Antibody recognition of a bacterial carrier domain-containing protein

The target was a bacterial carrier domain-containing protein, with the sequence: MNTIEEFVIKFAEQFESEDRESIKASTRYKDLEEWDSLTVLTIISMVNSTYNVELIGADVRGANTVEELYNLVVSRM

The starting antibody Fv, numbered sequentially along its heavy (H:) and light (L:) chains, was: VH: QVQLQQSDAELVKPGASVKISCKASGYTFTDYFMHWAKQKPEQGLEWIGYIDPEKDKTKYNEKFKGKATLTADKSSSTAYMQLNSLTSEDSAVYFCKRGVLDHWGQGTTLTVSS VL: DIQMTQSPASLSVSVGETVTITCRASENVKKFLAWYQQKQGKSPQLLVYAPQPDIDGVPSRFSGSGSGTQYSLKINSLQSEDFGSYYCQHLYKFPVTFGGGTRLEIK

Backbone model:
């Protein structure tokens, strides 16, 4: 159950507006209107609880797309 | 080692402006939002706002719009907060902090003497 | 804005006792809540962040609980170094707001 499609769903759940509905694997998430310091926290929390991987802020900002972040998470599982 | 080194205490007159600095070291400055908070001795903490140093984007607590201006200098890894039109209500300790949870600066005491 | 109501405002207790400090949010903050300790003249330090069960360097006698609008910080077997002020903060949406604080005095 560690598919990119599932990761994209979990990632998108951290957003509420049109951003949630527009998020795909290729999305450059730092360009989203809702991207902010709290979104970084919710993504780190989701990754920890769902995948048992501890990210830091640098990890989240170091990736550019949702897929890149997914690949990082899988590599640390 | 993450460090946030704030500028020294300030004693200023009402109506003046002050610019508090927060120099970051031990991490990549543009990787984290920089937040600012205010603490008065008999009141708790208040969140002022943040700046995204990579994109130069800010968000302010509505209470501090017009009072505080946040900027960042990537080349020196330093965030700044300017406070304008100072009154005695602005006397407080001001903190920078990396992200909403993370490391805090040591604080800068501002005294506005009437 | 979400208001955080923290109680008690102050508390005087003996070493070895167990204390509970509470925060109530005016709306559901979905466990995005932190607790800080601030010793006199120092910056606040993170003790508890509800989504992350263990914070490095924080003694196990500190624990957080709660969900929705009601949250608590529990300090078991209080030590002399636990003197200071404690603050909650929600991290659910901006503006992120703090509780009014609890001053803990050790007798």
């Amino acid at each position: 159950m560690n598919t990119i499609e599932e990761f994209v769903i979990k990632f998108a759940e951290q957003f509420e507006s049109e951003d949630r509905e527009s998020i795909k694997a290729s999305t450059r998430y730092k360009d989203l209107e809702e991207w902010d310091s709290l979104t970084v926290l919710t993504i780190i929390s989701m990754v920890n609880s769902t995948y048992n991987v501890e990210l830091i802020g640098a990890d989240v900002r170091g990736a550019n797309t949702v897929e890149e972040l997914y690949n990082l998470v899988v590599s640390r599982m | 080692q993450v460090q946030l080194q704030q500028s020294d205490a300030e004693l200023v007159k009402p109506g003046a402006s002050v610019k508090i600095s927060c120099k970051a070291s031990g991490y990549t400055f543009t990787d984290y939002f920089m937040h600012w908070a205010k603490q008065k001795p008999e009141q708790g903490l208040e969140w002022i706002g943040y700046i995204d140093p990579e994109k130069d984007k800010t968000k302010y607590n509505e209470k501090f719009k017009g009072k505080a201006t946040l900027t960042a200098d990537k080349s020196s890894s330093t965030a700044y907060m300017q406070l304008n039109s100072l009154t005695s209500e602005d006397s407080a300790v001001y903190f920078c902090k990396r992200g909403v949870l993370d490391h805090w600066g040591q604080g800068t005491t501002l005294t506005v003497s009437s | 804005d979400i208001q955080m109501t923290q109680s008690p405002a102050s508390l005087s207790v003996s070493v070895g006792e167990t204390v509970t400090i509470t925060c109530r949010a005016s709306e559901n903050v979905k466990k995005f809540l932190a607790w800080y300790q601030q010793k006199q003249g120092k910056s606040p330090q993170l003790l508890v962040y509800a989504p992350q069960p263990d914070i490095d360097g924080v003694p196990s006698r500190f624990s957080g609980s709660g969900s929705g609008t009601q949250y608590s910080l529990k300090i078991n077997s209080l030590q002399s170094e636990d003197f200071g002020s404690y603050y909650c903060q929600h991290l659910y949406k901006f503006p992120v707001t703090f509780g009014g604080g609890t001053r803990l005095e050790i007798k």

All structures and binding outcomes here were computed, and none was measured.

After H:V100->S/L:Y92->V, the binder showed a predicted gain in affinity over the starting design. In CDR-H3, valine had rested against target L38 and L41; serine kept L41 and hydrogen-bonded to the side chain and backbone of target S37. L:V92 only grazed target L38, much as the tyrosine had. Polar pairing with target S37 may have helped, although the replacements were not separated. This mutant became the running best.

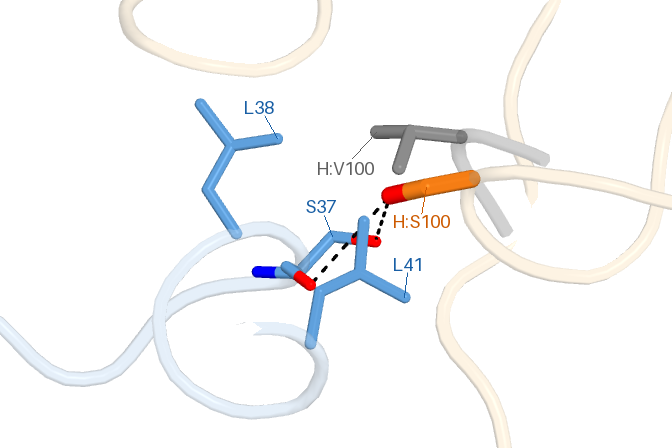
H:V100->S beside target S37, L38 and L41, with the old side chain gray, the new one orange and target residues blue. Only one of the repeated predictions is pictured each time, with dashes for its possible hydrogen bonds; a bond that most other predictions lack is treated as absent in the text.

In mutant H:Y32->I/L:F32->N/L:P51->S, predicted target binding was greatly diminished. H:Y32 had lain against target G57 and L:F32 against target T42, while L:P51 had skimmed target S45. The mutant could not be placed reliably on the target, so its contacts offered no explanation, and it was set aside.

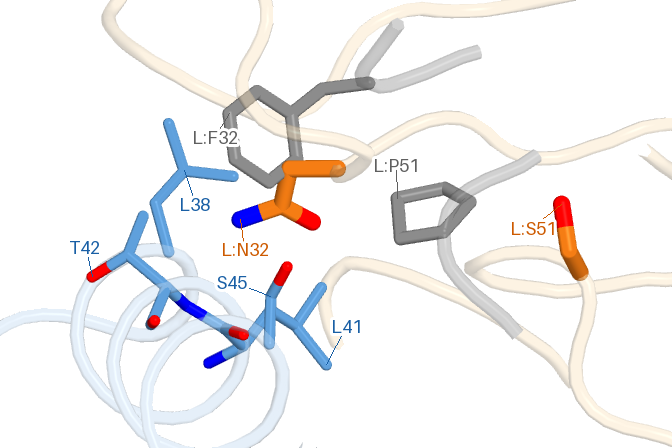
L:F32->N and L:P51->S with target L38, L41, T42 and S45.

As for H:G99->E/H:S100->V/L:D54->P, the binder ended up binding far better in the prediction. Glycine had scarcely reached target S37, whereas H:E99 hydrogen-bonded to it and lay along target R61 in a salt bridge. The restored H:V100 gave up the serine's hydrogen bonds for close contact with target S37 and L38. Neither residue at L:54 made lasting contact. The glutamate was the likeliest contributor, since its carboxylate could serve both a hydroxyl and a positive charge. All three replacements entered the running best.

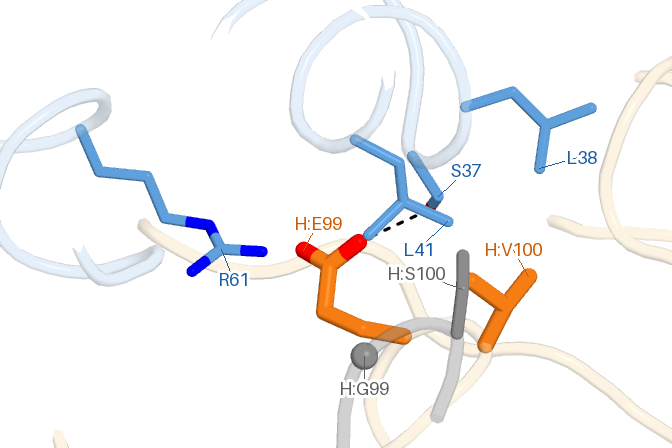
H:G99->E and H:S100->V with target S37, L38, L41 and R61.

In the presence of L:F32->L/L:F94->L, modelled binding appeared sharply diminished. L:F32 in CDR-L1 had covered L41, T42 and S45 on a target helix, but leucine only brushed T42 and S45. In CDR-L3, L:L94 kept target L38 and lost target D36. Leucine preserved the hydrophobic character but apparently lacked the breadth of the rings. The running best stood.

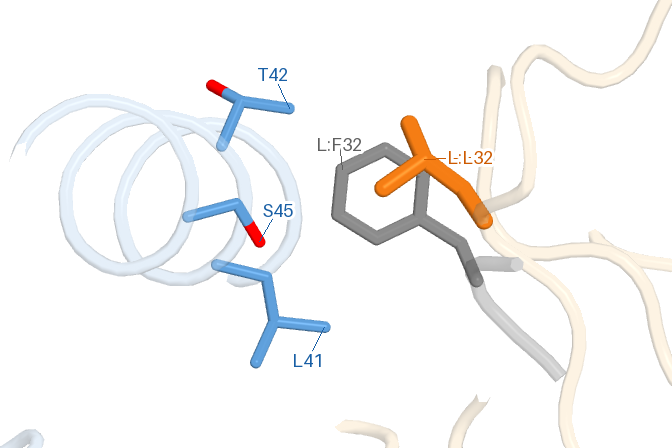
L:F32->L beside target L41, T42 and S45.

H:D31->T/L:F32->L/L:Y49->F was expected to weaken the complex, and was not kept. H:T31 stayed marginal to target R61, and the framework residue L:F49 met target L41 as the tyrosine had. The clearest difference at the replaced sites was again the loose fit of L:L32 against target L41, T42 and S45, suggesting that the ring mattered.

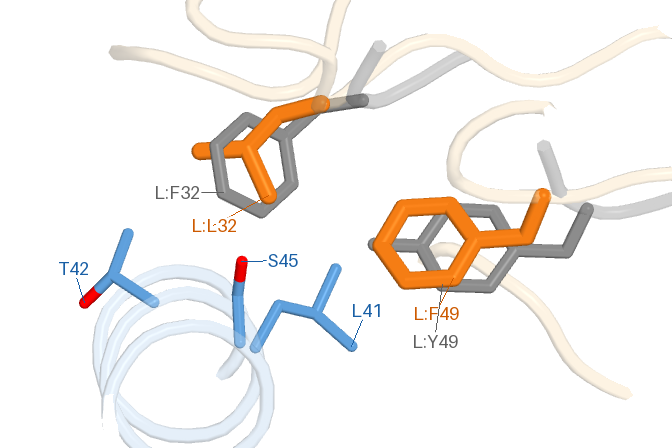
L:F32->L and L:Y49->F with target L41, T42 and S45.

After H:Y50->M/L:V96->P, the binder showed a computed loss in affinity relative to the running best. Methionine in CDR-H2 retained the tyrosine's contact with target D36, but proline lost the valine's hold on target L38. Poorer cover of that leucine was a plausible cause.

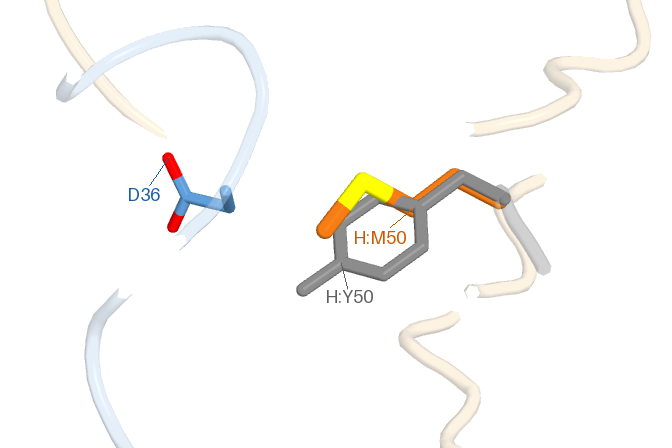
H:Y50->M beside target D36.

In mutant H:V100->G/L:V96->L, predicted binding fell steeply. Both valines had met target L38, and H:V100 had also met target S37. Removing one side chain and enlarging the other may have spoiled their joint fit, but no dependable arrangement of the complex emerged to show this. The valines were retained.

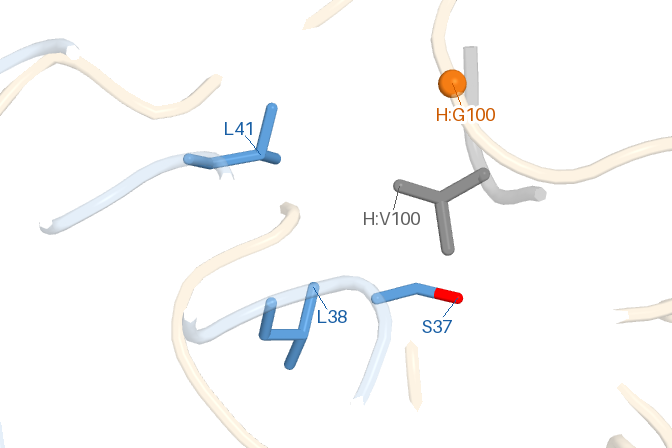
H:V100->G, laid onto the earlier design's pose, with target S37, L38 and L41.

As for H:E99->T/L:V92->Y, the binder was predicted to bind far worse. Threonine, shorter and uncharged, lost the hydrogen bond to target S37 and the salt bridge to target R61, while position L:92 remained peripheral. This supported a central role for H:E99, though the returning tyrosine may have shared the blame. Neither replacement was kept.

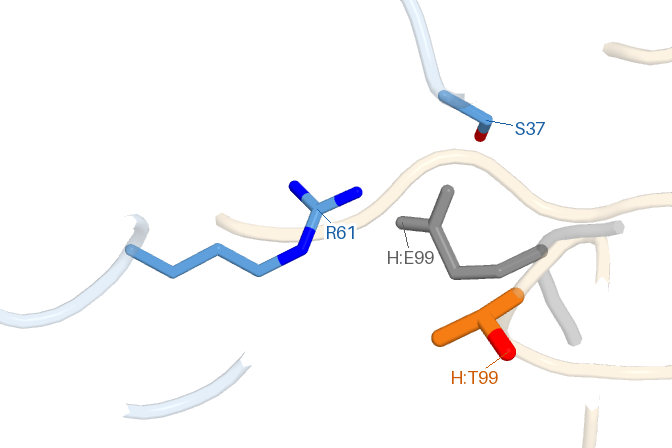
H:E99->T with target S37 and R61.

In the presence of H:D31->G/H:Y32->D/L:Y49->F, computed binding appeared diminished. Contacts at H:31 and L:49 hardly changed. In CDR-H1, H:D32 added a salt bridge to target R61 where tyrosine had simply leaned on it, but H:E99 no longer nestled against that arginine. The acids may have competed for one partner, and the running best was unchanged.

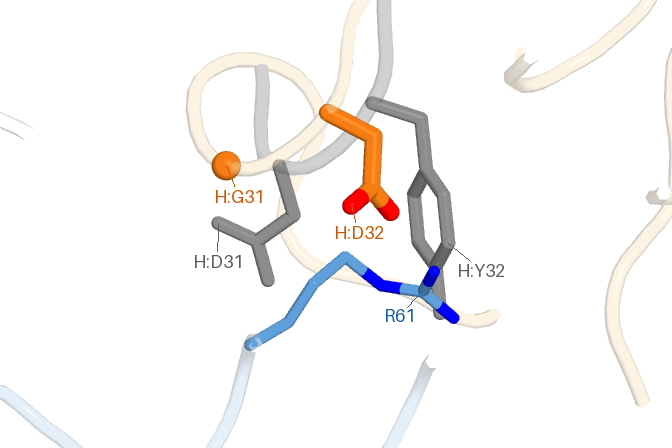
H:Y32->D and H:D31->G beside target R61.

H:K57->Y/H:V100->N/L:Y49->V was expected to weaken the complex greatly. H:K57 had hydrogen-bonded to the backbone of target E33 and W35, H:V100 had met target S37 and L38, and L:Y49 had covered target L41. None of the new residues held a stable contact, and the binder shifted on the target. Losing several supports together probably dislodged it, and the mutant was dropped.

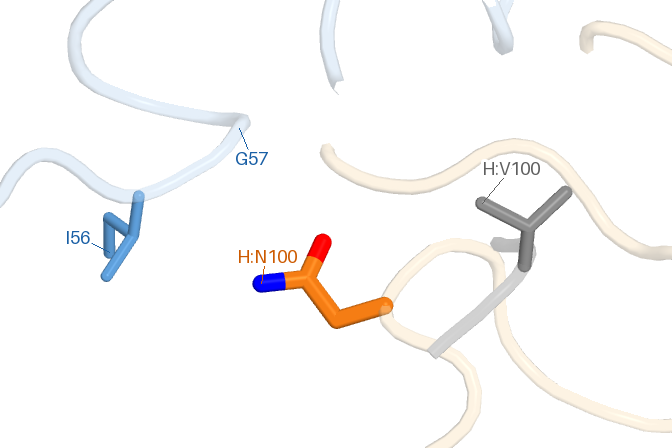
H:V100->N with target I56 and G57, the old binder laid onto the new pose.

After H:E99->R/L:F32->Y/L:V92->Y, the binder showed a large predicted loss against the running best. Arginine, carrying the same charge as target R61, abandoned that residue and target S37 and merely grazed target L41. L:Y32 kept only target T42 of the phenylalanine's patch, and L:Y92 stayed at the margin. H:D52 and H:E54 formed salt bridges with target R61, evidently without making up the difference.

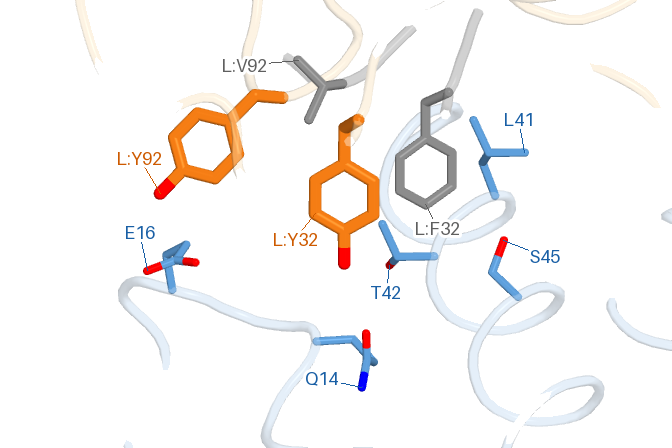
L:F32->Y and L:V92->Y with target Q14, E16, L41, T42 and S45.

In mutant H:K55->Y/L:Q52->S/L:V92->R, modelled binding was diminished. H:K55 had hydrogen-bonded to the backbone of target K30 and paired with target D31, and an uncharged tyrosine reproduced neither interaction. Position L:52 stayed out of contact. L:R92 gained a salt bridge to target E16, but H:E99 lost its own to target R61. The peripheral ion pair seemed a poor exchange, and the running best remained.

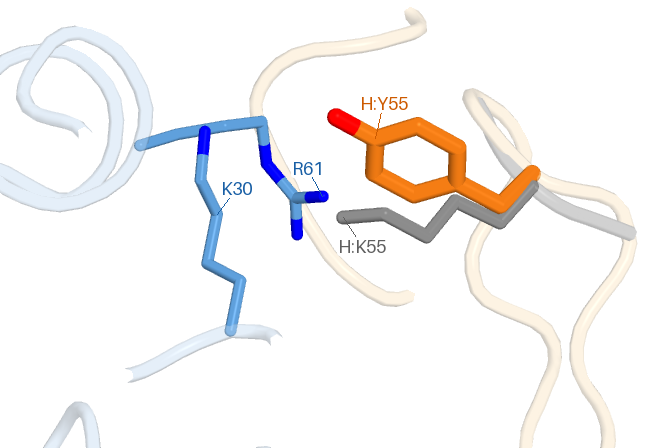
H:K55->Y with target K30 and R61, the old binder laid onto the new pose.

As for H:Y32->W/H:F33->Y/H:V100->I, the binder ended up far worse in predicted binding and was discarded. Tryptophan still lay against target R61. H:Y33 kept target D36 and traded close contact with target W35 for a hydrogen bond to its backbone, while H:I100 lost target L38. These modest changes did not fully explain so large a loss.

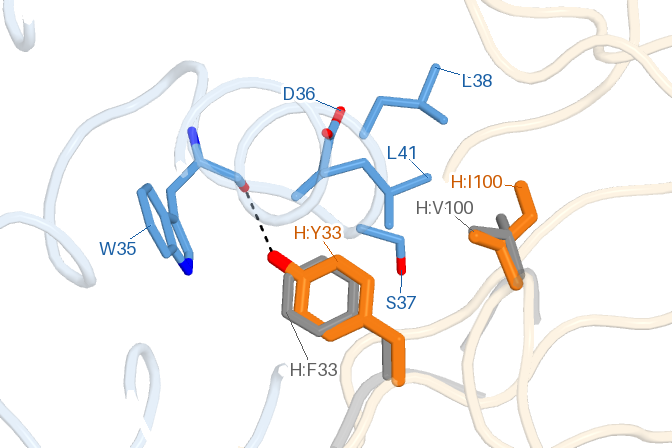
H:F33->Y and H:V100->I with target W35, D36, S37, L38 and L41.

In the presence of H:V100->Y/L:F94->E, computed binding appeared much diminished. H:Y100 reached target L41 as well as S37 and L38, but L:F32 lost target L41 and L:V96 lost target L38. L:E94 put a negative charge beside target D36, where a neutral ring had been. Crowding and repulsion were both plausible, and neither replacement was adopted.

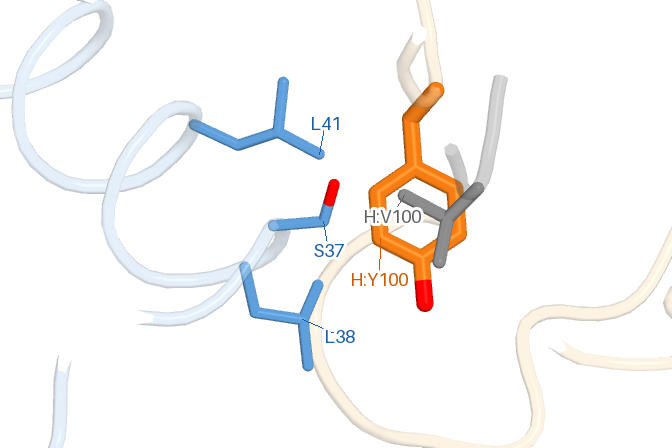
H:V100->Y with target S37, L38 and L41.

H:H35->M/L:F32->N/L:K93->L was expected to weaken the complex severely. Methionine lost the histidine's hydrogen bond to target S37, and the small, polar L:N32 retained just a faint contact with target S45. Position L:93 stayed at the edge of target L38. The mutant had apparently surrendered both a polar anchor and a hydrophobic cover, and it was not pursued.

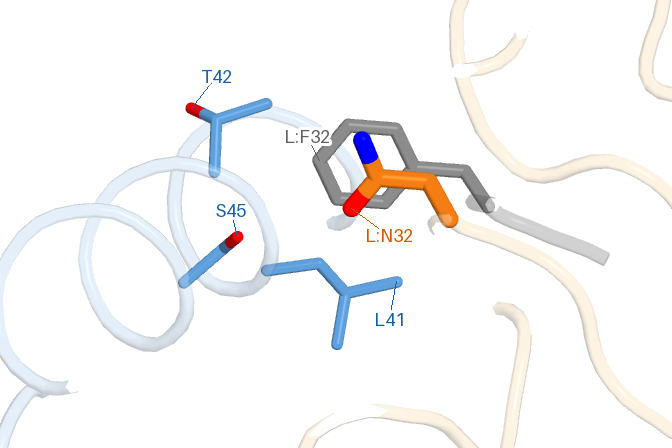
L:F32->N beside target L41, T42 and S45.

After H:V100->G/L:F32->L, predicted affinity lay far below that of the running best. Glycine left target S37 and L38 without the valine's contact, and leucine held only target T42. H:E99 also lost its hydrogen bond to target S37, suggesting that the neighboring valine had helped to position it.

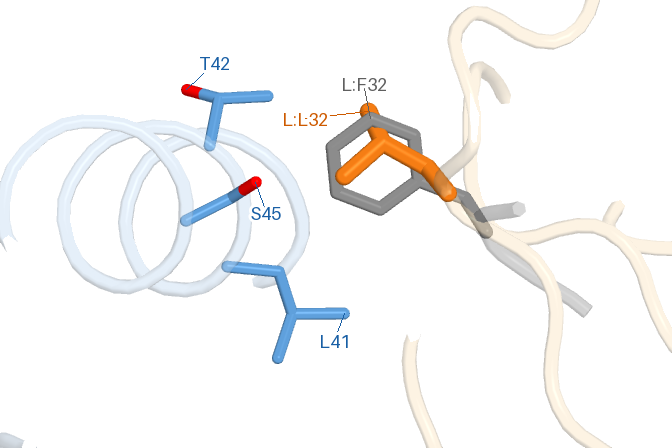
L:F32->L with target L41, T42 and S45.

In mutant H:L101->I/L:Y49->D/L:L91->S, modelled binding was diminished. All three original residues had pressed against target L41. Isoleucine and serine barely reached it, and aspartate made no lasting contact. The loss was consistent with stripping the nonpolar surroundings from that leucine, and the mutant was not kept.

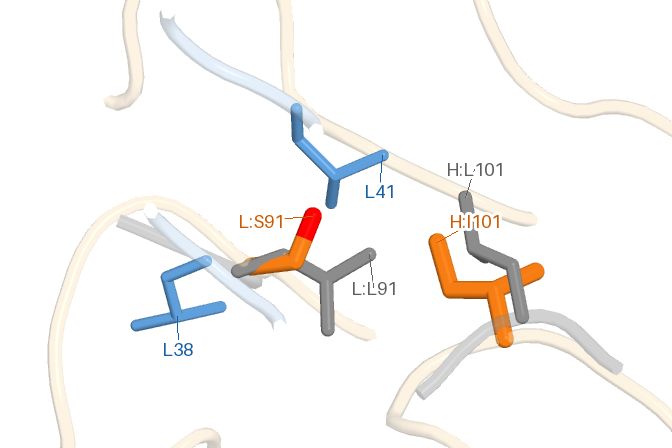
L:L91->S and H:L101->I with target L38 and L41.

The best design overall was therefore the third mutant, predicted to bind far better than the start. With H:V100 restored, its net replacements were H:G99->E/L:D54->P/L:Y92->V, and its sequence was: VH: QVQLQQSDAELVKPGASVKISCKASGYTFTDYFMHWAKQKPEQGLEWIGYIDPEKDKTKYNEKFKGKATLTADKSSSTAYMQLNSLTSEDSAVYFCKREVLDHWGQGTTLTVSS VL: DIQMTQSPASLSVSVGETVTITCRASENVKKFLAWYQQKQGKSPQLLVYAPQPPIDGVPSRFSGSGSGTQYSLKINSLQSEDFGSYYCQHLVKFPVTFGGGTRLEIK

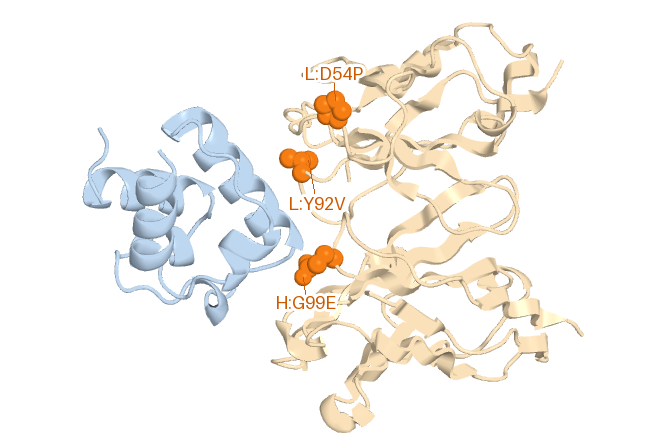
The final complex, with the target pale blue, the binder pale orange and side chains differing from the start as orange spheres.

The predictions favored a polar anchor next to a closely fitted hydrophobic patch, although replacements always came in groups and individual roles remained inferences. The anchor called for a long acid at H:99, spanning target S37 and R61, and a hydrogen-bonding histidine at H:35. Lysines at H:55 and H:57 suited the acidic side chain and the backbone of the target's K30 to W35 stretch. Target L38 was best served by compact valines at H:100 and L:96 and a ring at L:94, and target L41 by H:L101, L:Y49, L:L91 and a phenylalanine at L:32. Aromatic residues at H:32, H:33 and H:50 lay against target R61, W35 and D36.

The predictions argued against a short or positive residue at H:99, an acid beside target D36, glycine or a bulkier residue at H:100, and smaller or more polar side chains around target L41. They gave no support to adding salt bridges at the expense of established contacts.